Engineer: What is the target, and where does the binder sit?

Analyst: It is a head-tail joining protein from Paracoccaceae, possibly one domain of it. The site combines a largely hydrophobic helix near the N-terminus with neighboring strands and loops that carry charged residues. All structures and binding outcomes here are computational estimates, and none has been measured.

Engineer: The target sequence is: MSVFSAAMDVIFTNPAMAVEAVWTSADEAQSRPVRLIWKRPDEELSFGQAQIVAETAVADIRVLDLASPRQGDRLAIGALLYEVIGDPRRDREGLIWTMDLTPL

The starting minibinder, 91 residues long, is: SLYELYSFSKRVGDEDIAVLILEDDDGNIYILRLIRDKSKPDNRVRVELKDKDGNVLRTFEREFSKDFRENFEQVSDEEADEIIEEYIKNR

Folding the sequences together gives this model.
Amino acid sequence: MSVFSAAMDVIFTNPAMAVEAVWTSADEAQSRPVRLIWKRPDEELSFGQAQIVAETAVADIRVLDLASPRQGDRLAIGALLYEVIGDPRRDREGLIWTMDLTPL
Amino acid sequence: SLYELYSFSKRVGDEDIAVLILEDDDGNIYILRLIRDKSKPDNRVRVELKDKDGNVLRTFEREFSKDFRENFEQVSDEEADEIIEEYIKNR
């Protein structure tokens, strides 16, 4: 395990930095808990009616925790439900999936 | 010099939080967490500096030199290098 991977473990296991979510595949055949970094847009842009047309949120999930996320998958973060839009992207080291989310 | 490996920012209630992972020329890894309370009118930021294993190296407050009301993430990137270089110089 690289030193970089160890630092990522510290971040993703820290409840002050990462949150618990439930991932569900687009066909709803699979569902499981995952930990993610939730990069929510500016709170001023998330005012009620704007959630439907608001800027996309972004989530990072470790490849180790979710091997094959796809467009159309869903993430439930607390009371909020998101759909993955576009293809998830891997980082330079191949350790992190970054995915754009739209509220449902 | 320092190399940024990963970073993000987010808002939690009245707080802006930036987290950065940086590597120095010797390969040492630093996890820096910067917390600003938006409810206060000052430029003071709480700083938590940790090593690769999550051990706390330093915890302190720092007054950032720039007005970051609009650009907390960008200013946090600039201040991170100074914070870690000061740590390395003094230890």
């Amino acid at each position: 395990m690289s030193v970089f991977s160890a630092a990522m473990d510290v971040i993703f296991t820290n409840p002050a930095m990462a949150v618990e979510a439930v991932w569900t595949s687009a066909d709803e055949a699979q569902s499981r808990p995952v930990r993610l970094i939730w990069k929510r847009p500016d709170e001023e842009l998330s005012f009620g009616q704007a959630q439907i047309v608001a800027e996309t949120a972004v989530a990072d999930i470790r490849v180790l925790d979710l091997a094959s996320p796809r467009q159309g998958d869903r993430l439930a973060i607390g009371a909020l439900l998101y759909e993955v839009i576009g293809d998830p992207r891997r980082d330079r080291e191949g350790l992190i999936w970054t995915m754009d989310l739209t509220p449902l | 010099s320092l190399y940024e490996l990963y970073s993000f920012s987010k808002r939690v209630g009245d707080e802006d939080i930036a987290v950065l992972i940086l590597e120095d020329d010797d390969g040492n890894i630093y996890i820096l967490r910067l917390i600003r309370d938006k409810s206060k009118p000052d430029n003071r930021v709480r700083v938590e500096l940790k090593d690769k294993d999550g051990n706390v190296l330093r915890t302190f407050e720092r007054e950032f030199s720039k007005d970051f009301r609009e650009n907390f993430e960008q200013v946090s990137d600039e201040e991170a290098d100074e914070i870690i270089e000061e740590y390395i110089k003094n230890r």

How do they meet?

Analyst: I'll mark target residues as such; all others are the binder's. On the binder's first strand, L5, Y6, F8 and K10 meet target residues including F4, M8, I11, M17 and D60. V19 and I21 contribute from the second strand, I29 and I31 from the third, and K52 from a loop.

Engineer: The first trial is K52->A, replacing a lysine that rests against target V3. What happens?

Analyst: The substitution is predicted to be beneficial and gives the new running best. Alanine grazes target V3, A6, A7 and V10, while V19, I21 and I29 gain helix contacts. A smaller side chain may let the target helix settle closer.

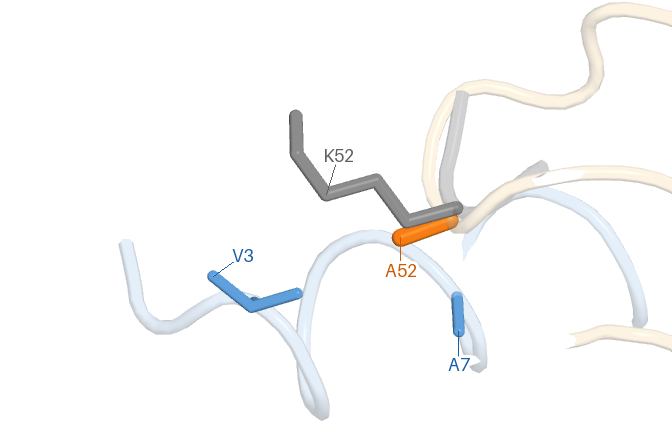
K52->A beside target V3 and A7, with the old side chain gray, the new one orange and target residues blue. In every panel, a dashed line is a polar contact in that particular model; the discussion ignores those that don't recur across predictions.

Engineer: What about F8->W, A52->D and D53->N? F8 contacts target I11, M17, I37 and K39, and the two loop residues brush the helix.

Analyst: The predicted effect is strongly negative, so they are dropped. No reliable binding arrangement emerges. Tryptophan's bulk or a charge beside the hydrophobic helix could be responsible, but the trial cannot separate them.

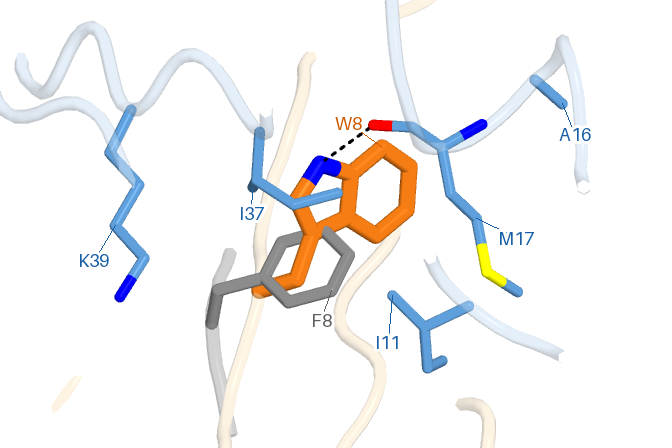
F8->W among target I11, A16, M17, I37 and K39.

Engineer: Next come I29->V, R33->E and A52->K. I29 touches target V3 and F4, R33 on the third strand touches target M17, and A52 skims the helix.

Analyst: Together they are expected to enhance affinity, and all carry forward. V29 and K52 contact target V3, E33 keeps target M17, and R11 gains target D42. Since restoring lysine undoes an earlier gain, the benefit probably comes from one or both of the other substitutions.

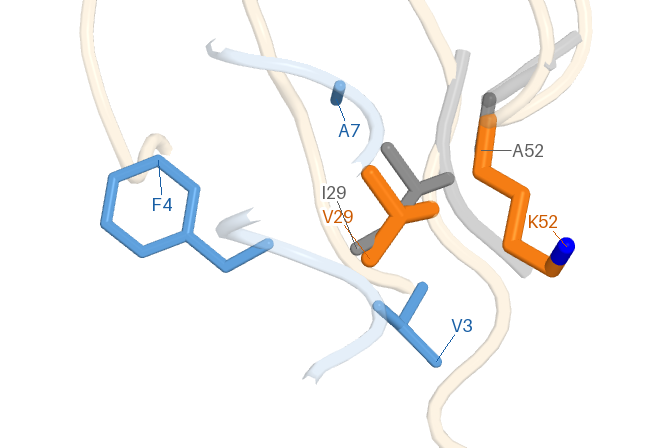
A52->K and I29->V near target V3, F4 and A7.

Engineer: And K52->A in this setting, with S9->T? The lysine leans on target V3, while S9 on the first strand has no stable contact.

Analyst: The pair is predicted to be advantageous and joins the running best. Alanine again lightly touches the helix, and T9 makes no lasting contact. That fits the first trial, though threonine may contribute.

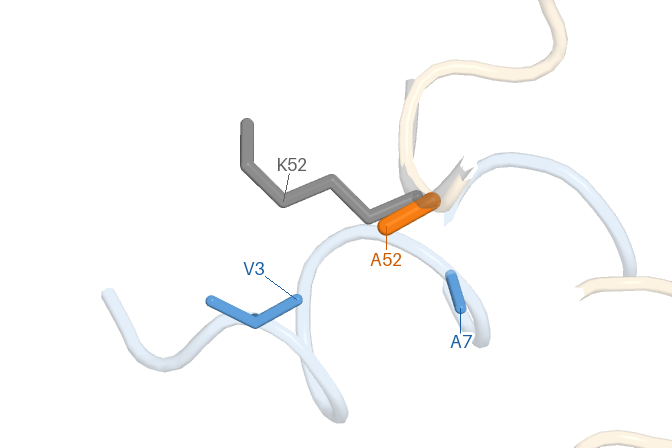
K52->A next to target V3 and A7.

Engineer: I31 lies against target A7 and V10. How does I31->F fare?

Analyst: It is predicted to be severely damaging, so isoleucine stays. The binder can no longer be placed with confidence. Both residues are hydrophobic, which suggests the rigid ring is too large or the wrong shape for this spot.

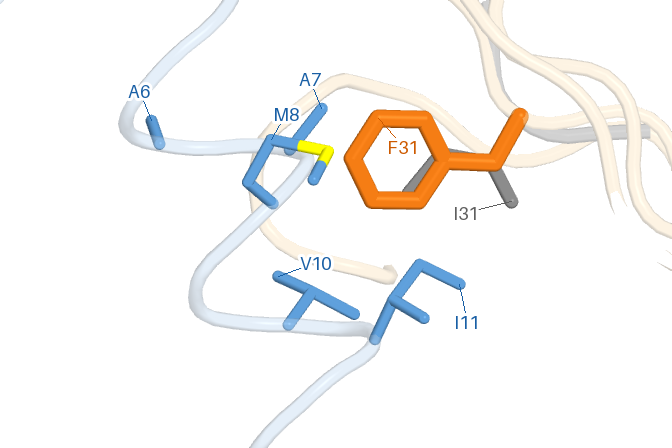
I31->F laid onto the earlier design's pose, with target A6, A7, M8, V10 and I11.

Engineer: What does R36->Y do, at a third-strand position without a steady target contact?

Analyst: It is predicted to be neutral and is not kept. Tyrosine finds no partner either. K10 gains a hydrogen bond to the backbone of target A16, and I31 reaches target I11, without evident benefit.

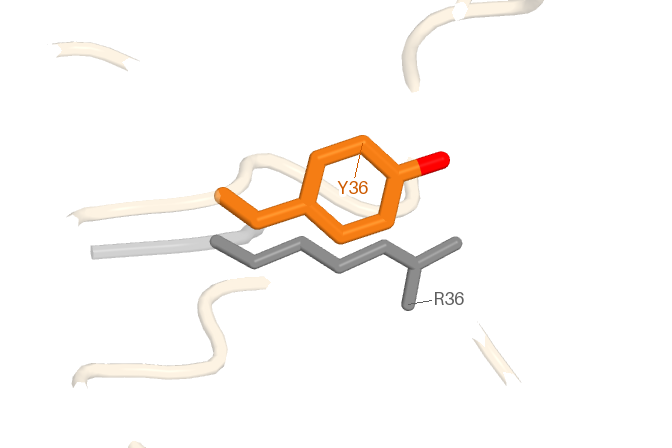
R36->Y, with no target residue close enough to draw.

Engineer: And D53->N alone? That loop aspartate just grazes target A6 and V10.

Analyst: Affinity is expected to stay about the same, and the running best stands. Asparagine keeps those faint contacts, so the charge seems unimportant. This points toward F8->W or A52->D as the trouble in the second trial.

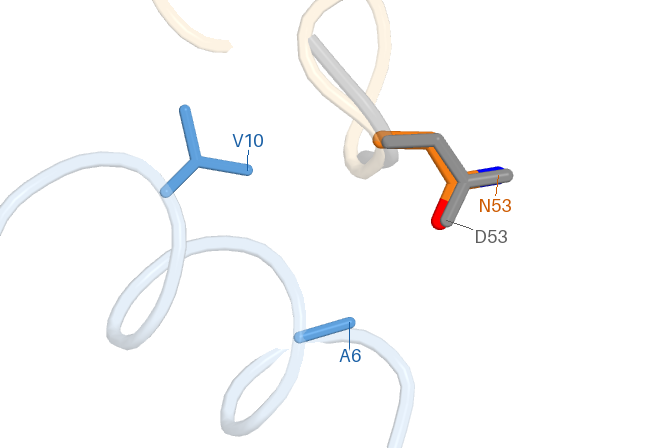
D53->N beside target A6 and V10.

Engineer: K38 sits in a loop with no consistent target contact. What comes of K38->V?

Analyst: It is predicted to be tolerated, with no gain, and is set aside. Valine makes no steady contact. F8 loses touch with target K39, apparently at little cost.

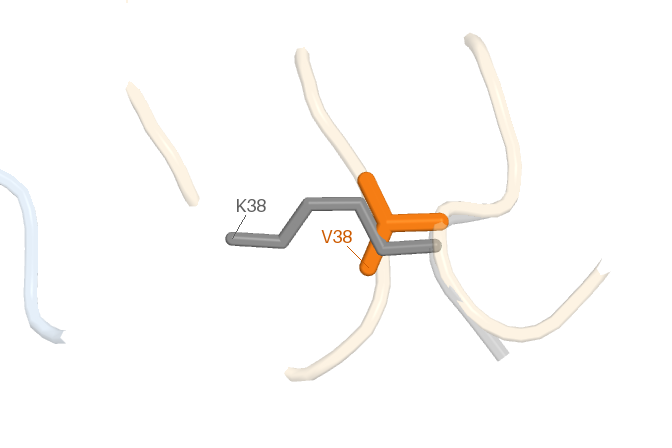
K38->V, with no target residue within drawing range.

Engineer: Y6 contacts target F4, M8, D60 and I96, and hydrogen-bonds to that aspartate. What about Y6->D?

Analyst: This is expected to reduce affinity sharply and is discarded. There is no dependable model of the complex. Aspartate removes the ring's packing surface and probably brings a repelling charge toward target D60.

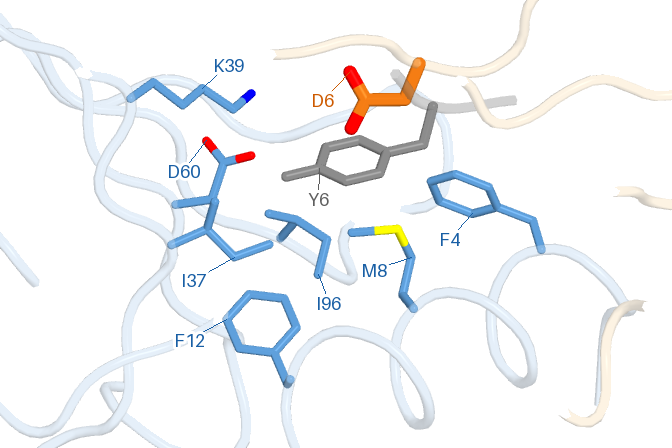
Y6->D amid target F4, M8, F12, I37, K39, D60 and I96.

Engineer: Suppose K38->V comes with K66->E. Neither loop lysine steadily touches the target.

Analyst: The predicted effect is neutral, and both lysines stay. Neither replacement engages the target, so these charges appear to matter little here.

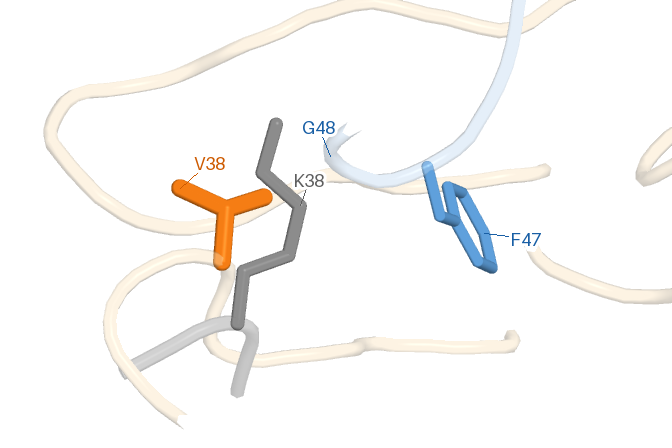
K38->V with target F47 and G48.

Engineer: Now Y6->I with F8->D. Y6 has its hydrophobic contacts and its bond to target D60, and F8 meets target I11, M17, I37 and K39.

Analyst: The pair is predicted to be highly deleterious and is rejected. I6 retains only target I96. D8 forms a salt bridge with target K39 but sits near the like charge of target D60. The bridge presumably cannot repay that repulsion and the loss of both rings.

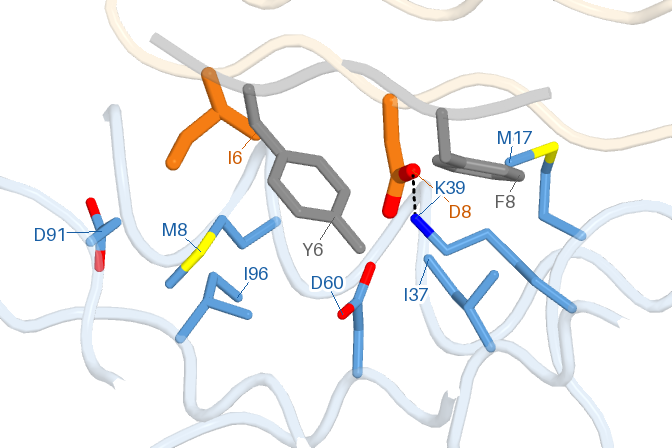
Y6->I and F8->D near target M8, M17, I37, K39, D60 and I96.

Engineer: Another trial combines D16->V and L20->F on the second strand with R36->Y and D53->N. D53 brushes target A6 and V10, and the rest lack stable contacts.

Analyst: The predicted effect is positive, making this the running best. N53 still brushes the same residues, and the others remain unengaged. L5 gains target E93, while F8 loses target K39. These contacts don't clearly explain the gain, and no single substitution can take credit.

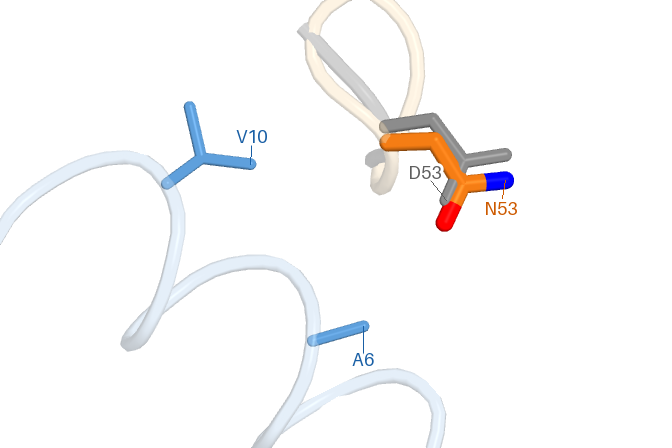
D53->N near target A6 and V10.

Engineer: How about R11->G and I31->Q? R11 on the first strand grazes target E43 and E44, and I31 sits against target A7 and V10.

Analyst: They are predicted to be very damaging, and neither is kept. The bound position becomes uncertain. Glutamine may be too polar for this patch, and glycine may loosen the strand; either could be to blame.

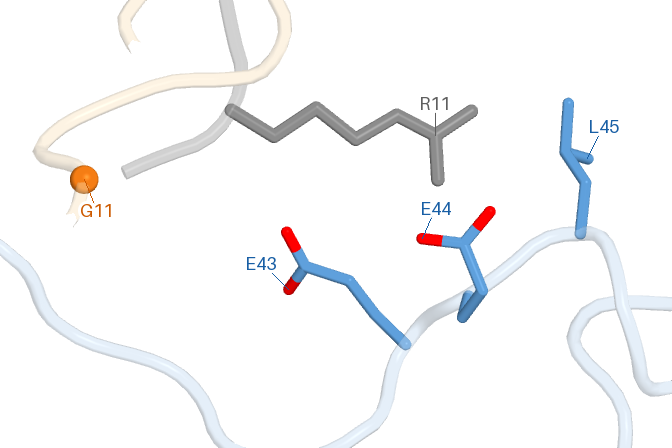
R11->G laid onto the earlier design's pose, with target E43, E44 and L45.

Engineer: Consider Y3->F, Y6->F, E23->Y and E33->A. Y3 on the first strand hydrogen-bonds to target R92 and E93, and Y6 to target D60. E23 on the second strand has no steady partner, and E33 touches target M17.

Analyst: The set is expected to reduce affinity and is dropped. Those hydrogen bonds vanish, A33 loses target M17, and V19 loses target I11. New packing, including F6 with target I37 and Y23 with target F4, seems insufficient to compensate.

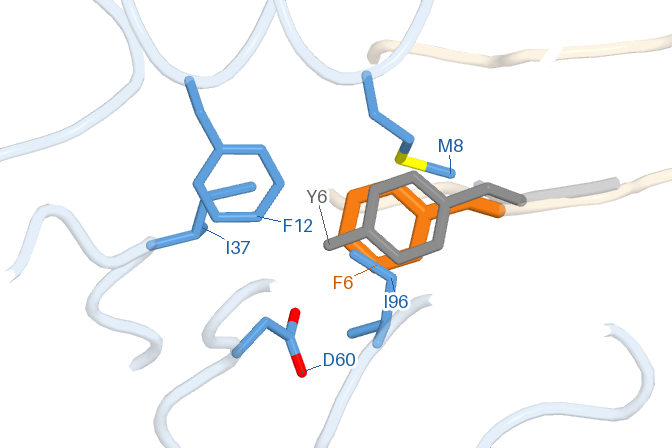
Y6->F among target M8, F12, I37, D60 and I96.

Engineer: And Y6->F with A52->N? Y6 bonds to target D60, and A52 now shares a backbone hydrogen bond with target A7.

Analyst: The predicted effect is negative, so the running best holds. N52 keeps the backbone bond and touches target V3. F6 keeps its packing and adds target I37, but cannot bond to target D60, and V19 again loses target I11. The missing hydroxyl is a plausible shared cause, though neither trial isolates it.

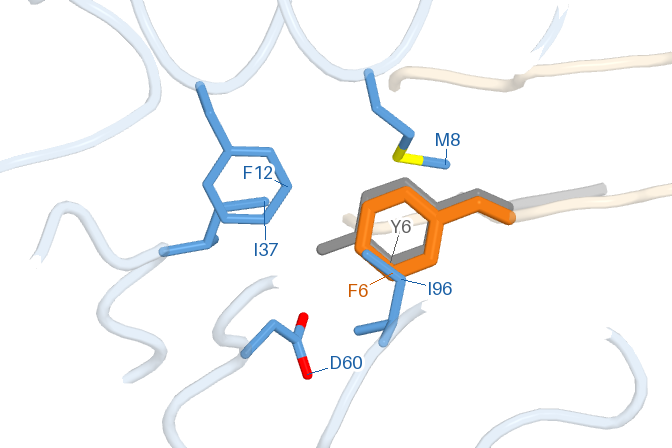
Y6->F beside target M8, F12, I37, D60 and I96.

Engineer: What follows from L5->W, E33->K and N53->D? L5 contacts target F4 and E93, E33 meets target M17, and N53 skims target A6 and V10.

Analyst: This combination is predicted to be deleterious and is not adopted. W5 and D53 keep the same partners and I31 gains target I11, but K33 loses target M17. That loss or tryptophan's bulk might explain it.

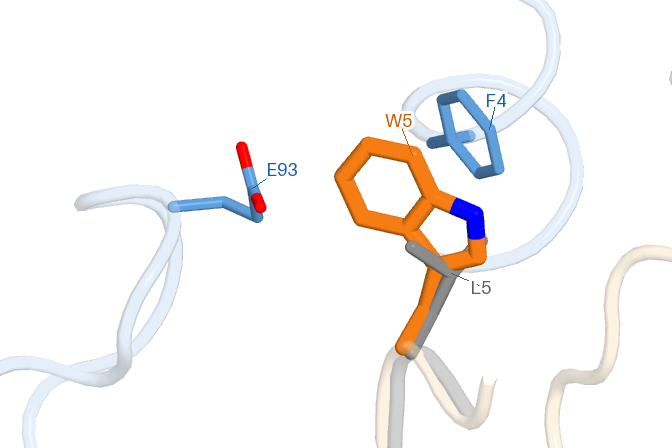
L5->W with target F4 and E93.

Engineer: V19 touches target I11 and M17, and V29 touches target V3. What do V19->I and V29->I do?

Analyst: They are expected to reduce affinity, so both valines remain. I29 adds target F4, but I19 loses target I11 and E33 loses target M17. The extra methyl groups may shift how the sheet seats against the target.

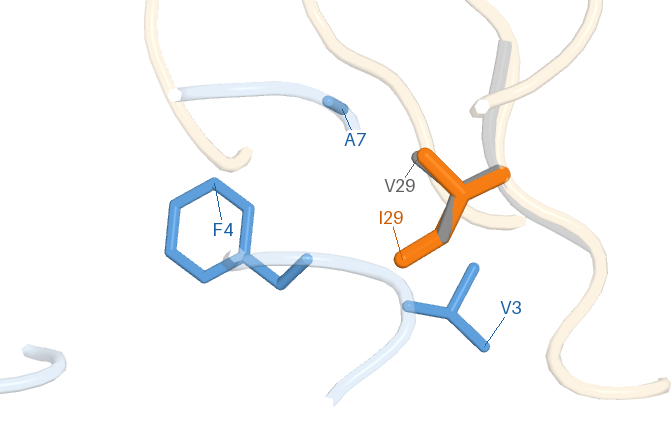
V29->I near target V3, F4 and A7.

Engineer: And E23->D, I31->M, E33->V and G54->H? E23 has no stable contact, I31 meets target A7 and V10, E33 meets target M17, and loop residue G54 grazes target V10.

Analyst: They are predicted to be strongly damaging and are discarded. M31 shifts to target I11 and H54 presses on target V10, while D23 and V33 only brush target R92 and M17, respectively. Despite some new contacts elsewhere, A52 loses its backbone bond, L5 loses target E93, and Y6 loses target I96. This suggests a displaced interface, with no single cause identifiable.

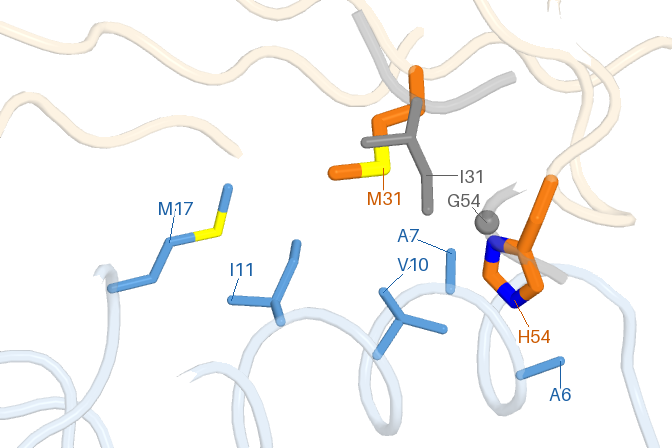
I31->M and G54->H beside target A6, A7, V10, I11 and M17.

Engineer: Which design is best overall?

Analyst: The one from the twelfth trial, carrying S9->T, D16->V, L20->F, I29->V, R33->E, R36->Y, K52->A and D53->N. It is predicted to bind far better than the start, with a confidently modelled interface. Its sequence is: SLYELYSFTKRVGDEVIAVFILEDDDGNVYILELIYDKSKPDNRVRVELKDANGNVLRTFEREFSKDFRENFEQVSDEEADEIIEEYIKNR

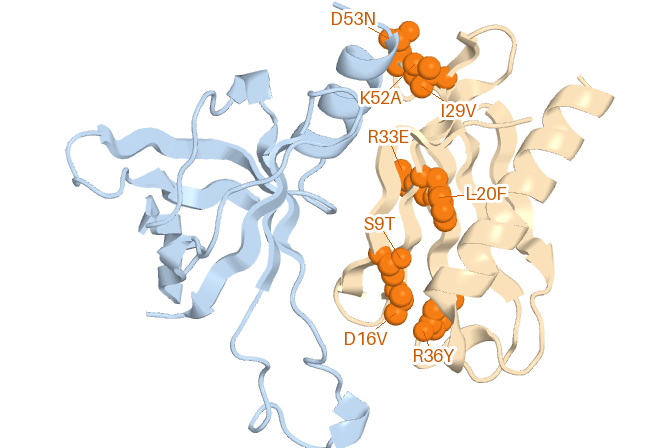
The final complex, with the target pale blue, the binder pale orange and side chains that differ from the start as orange spheres.

Engineer: So what does this target want from a binder?

Analyst: The predictions favor a closely fitted hydrophobic sheet with well-placed hydrogen bonds. On the first strand, that means tyrosine at 6 for packing and bonding to target D60, and phenylalanine at 8 against target I11, M17 and I37. Y3 and K10 add hydrogen bonds, and L5 covers target F4.

Along the target helix, they favor aliphatic side chains of modest size, V19, I21, V29 and especially I31, plus a small alanine at 52. E33 sits against target M17, though its own contribution is never isolated. Positions 36, 38, 53 and 66 appear more forgiving. The predictions argue against a ring at 31 or aspartate at 6 and, less certainly, against charge at 8 or removing the hydroxyls of Y3 and Y6.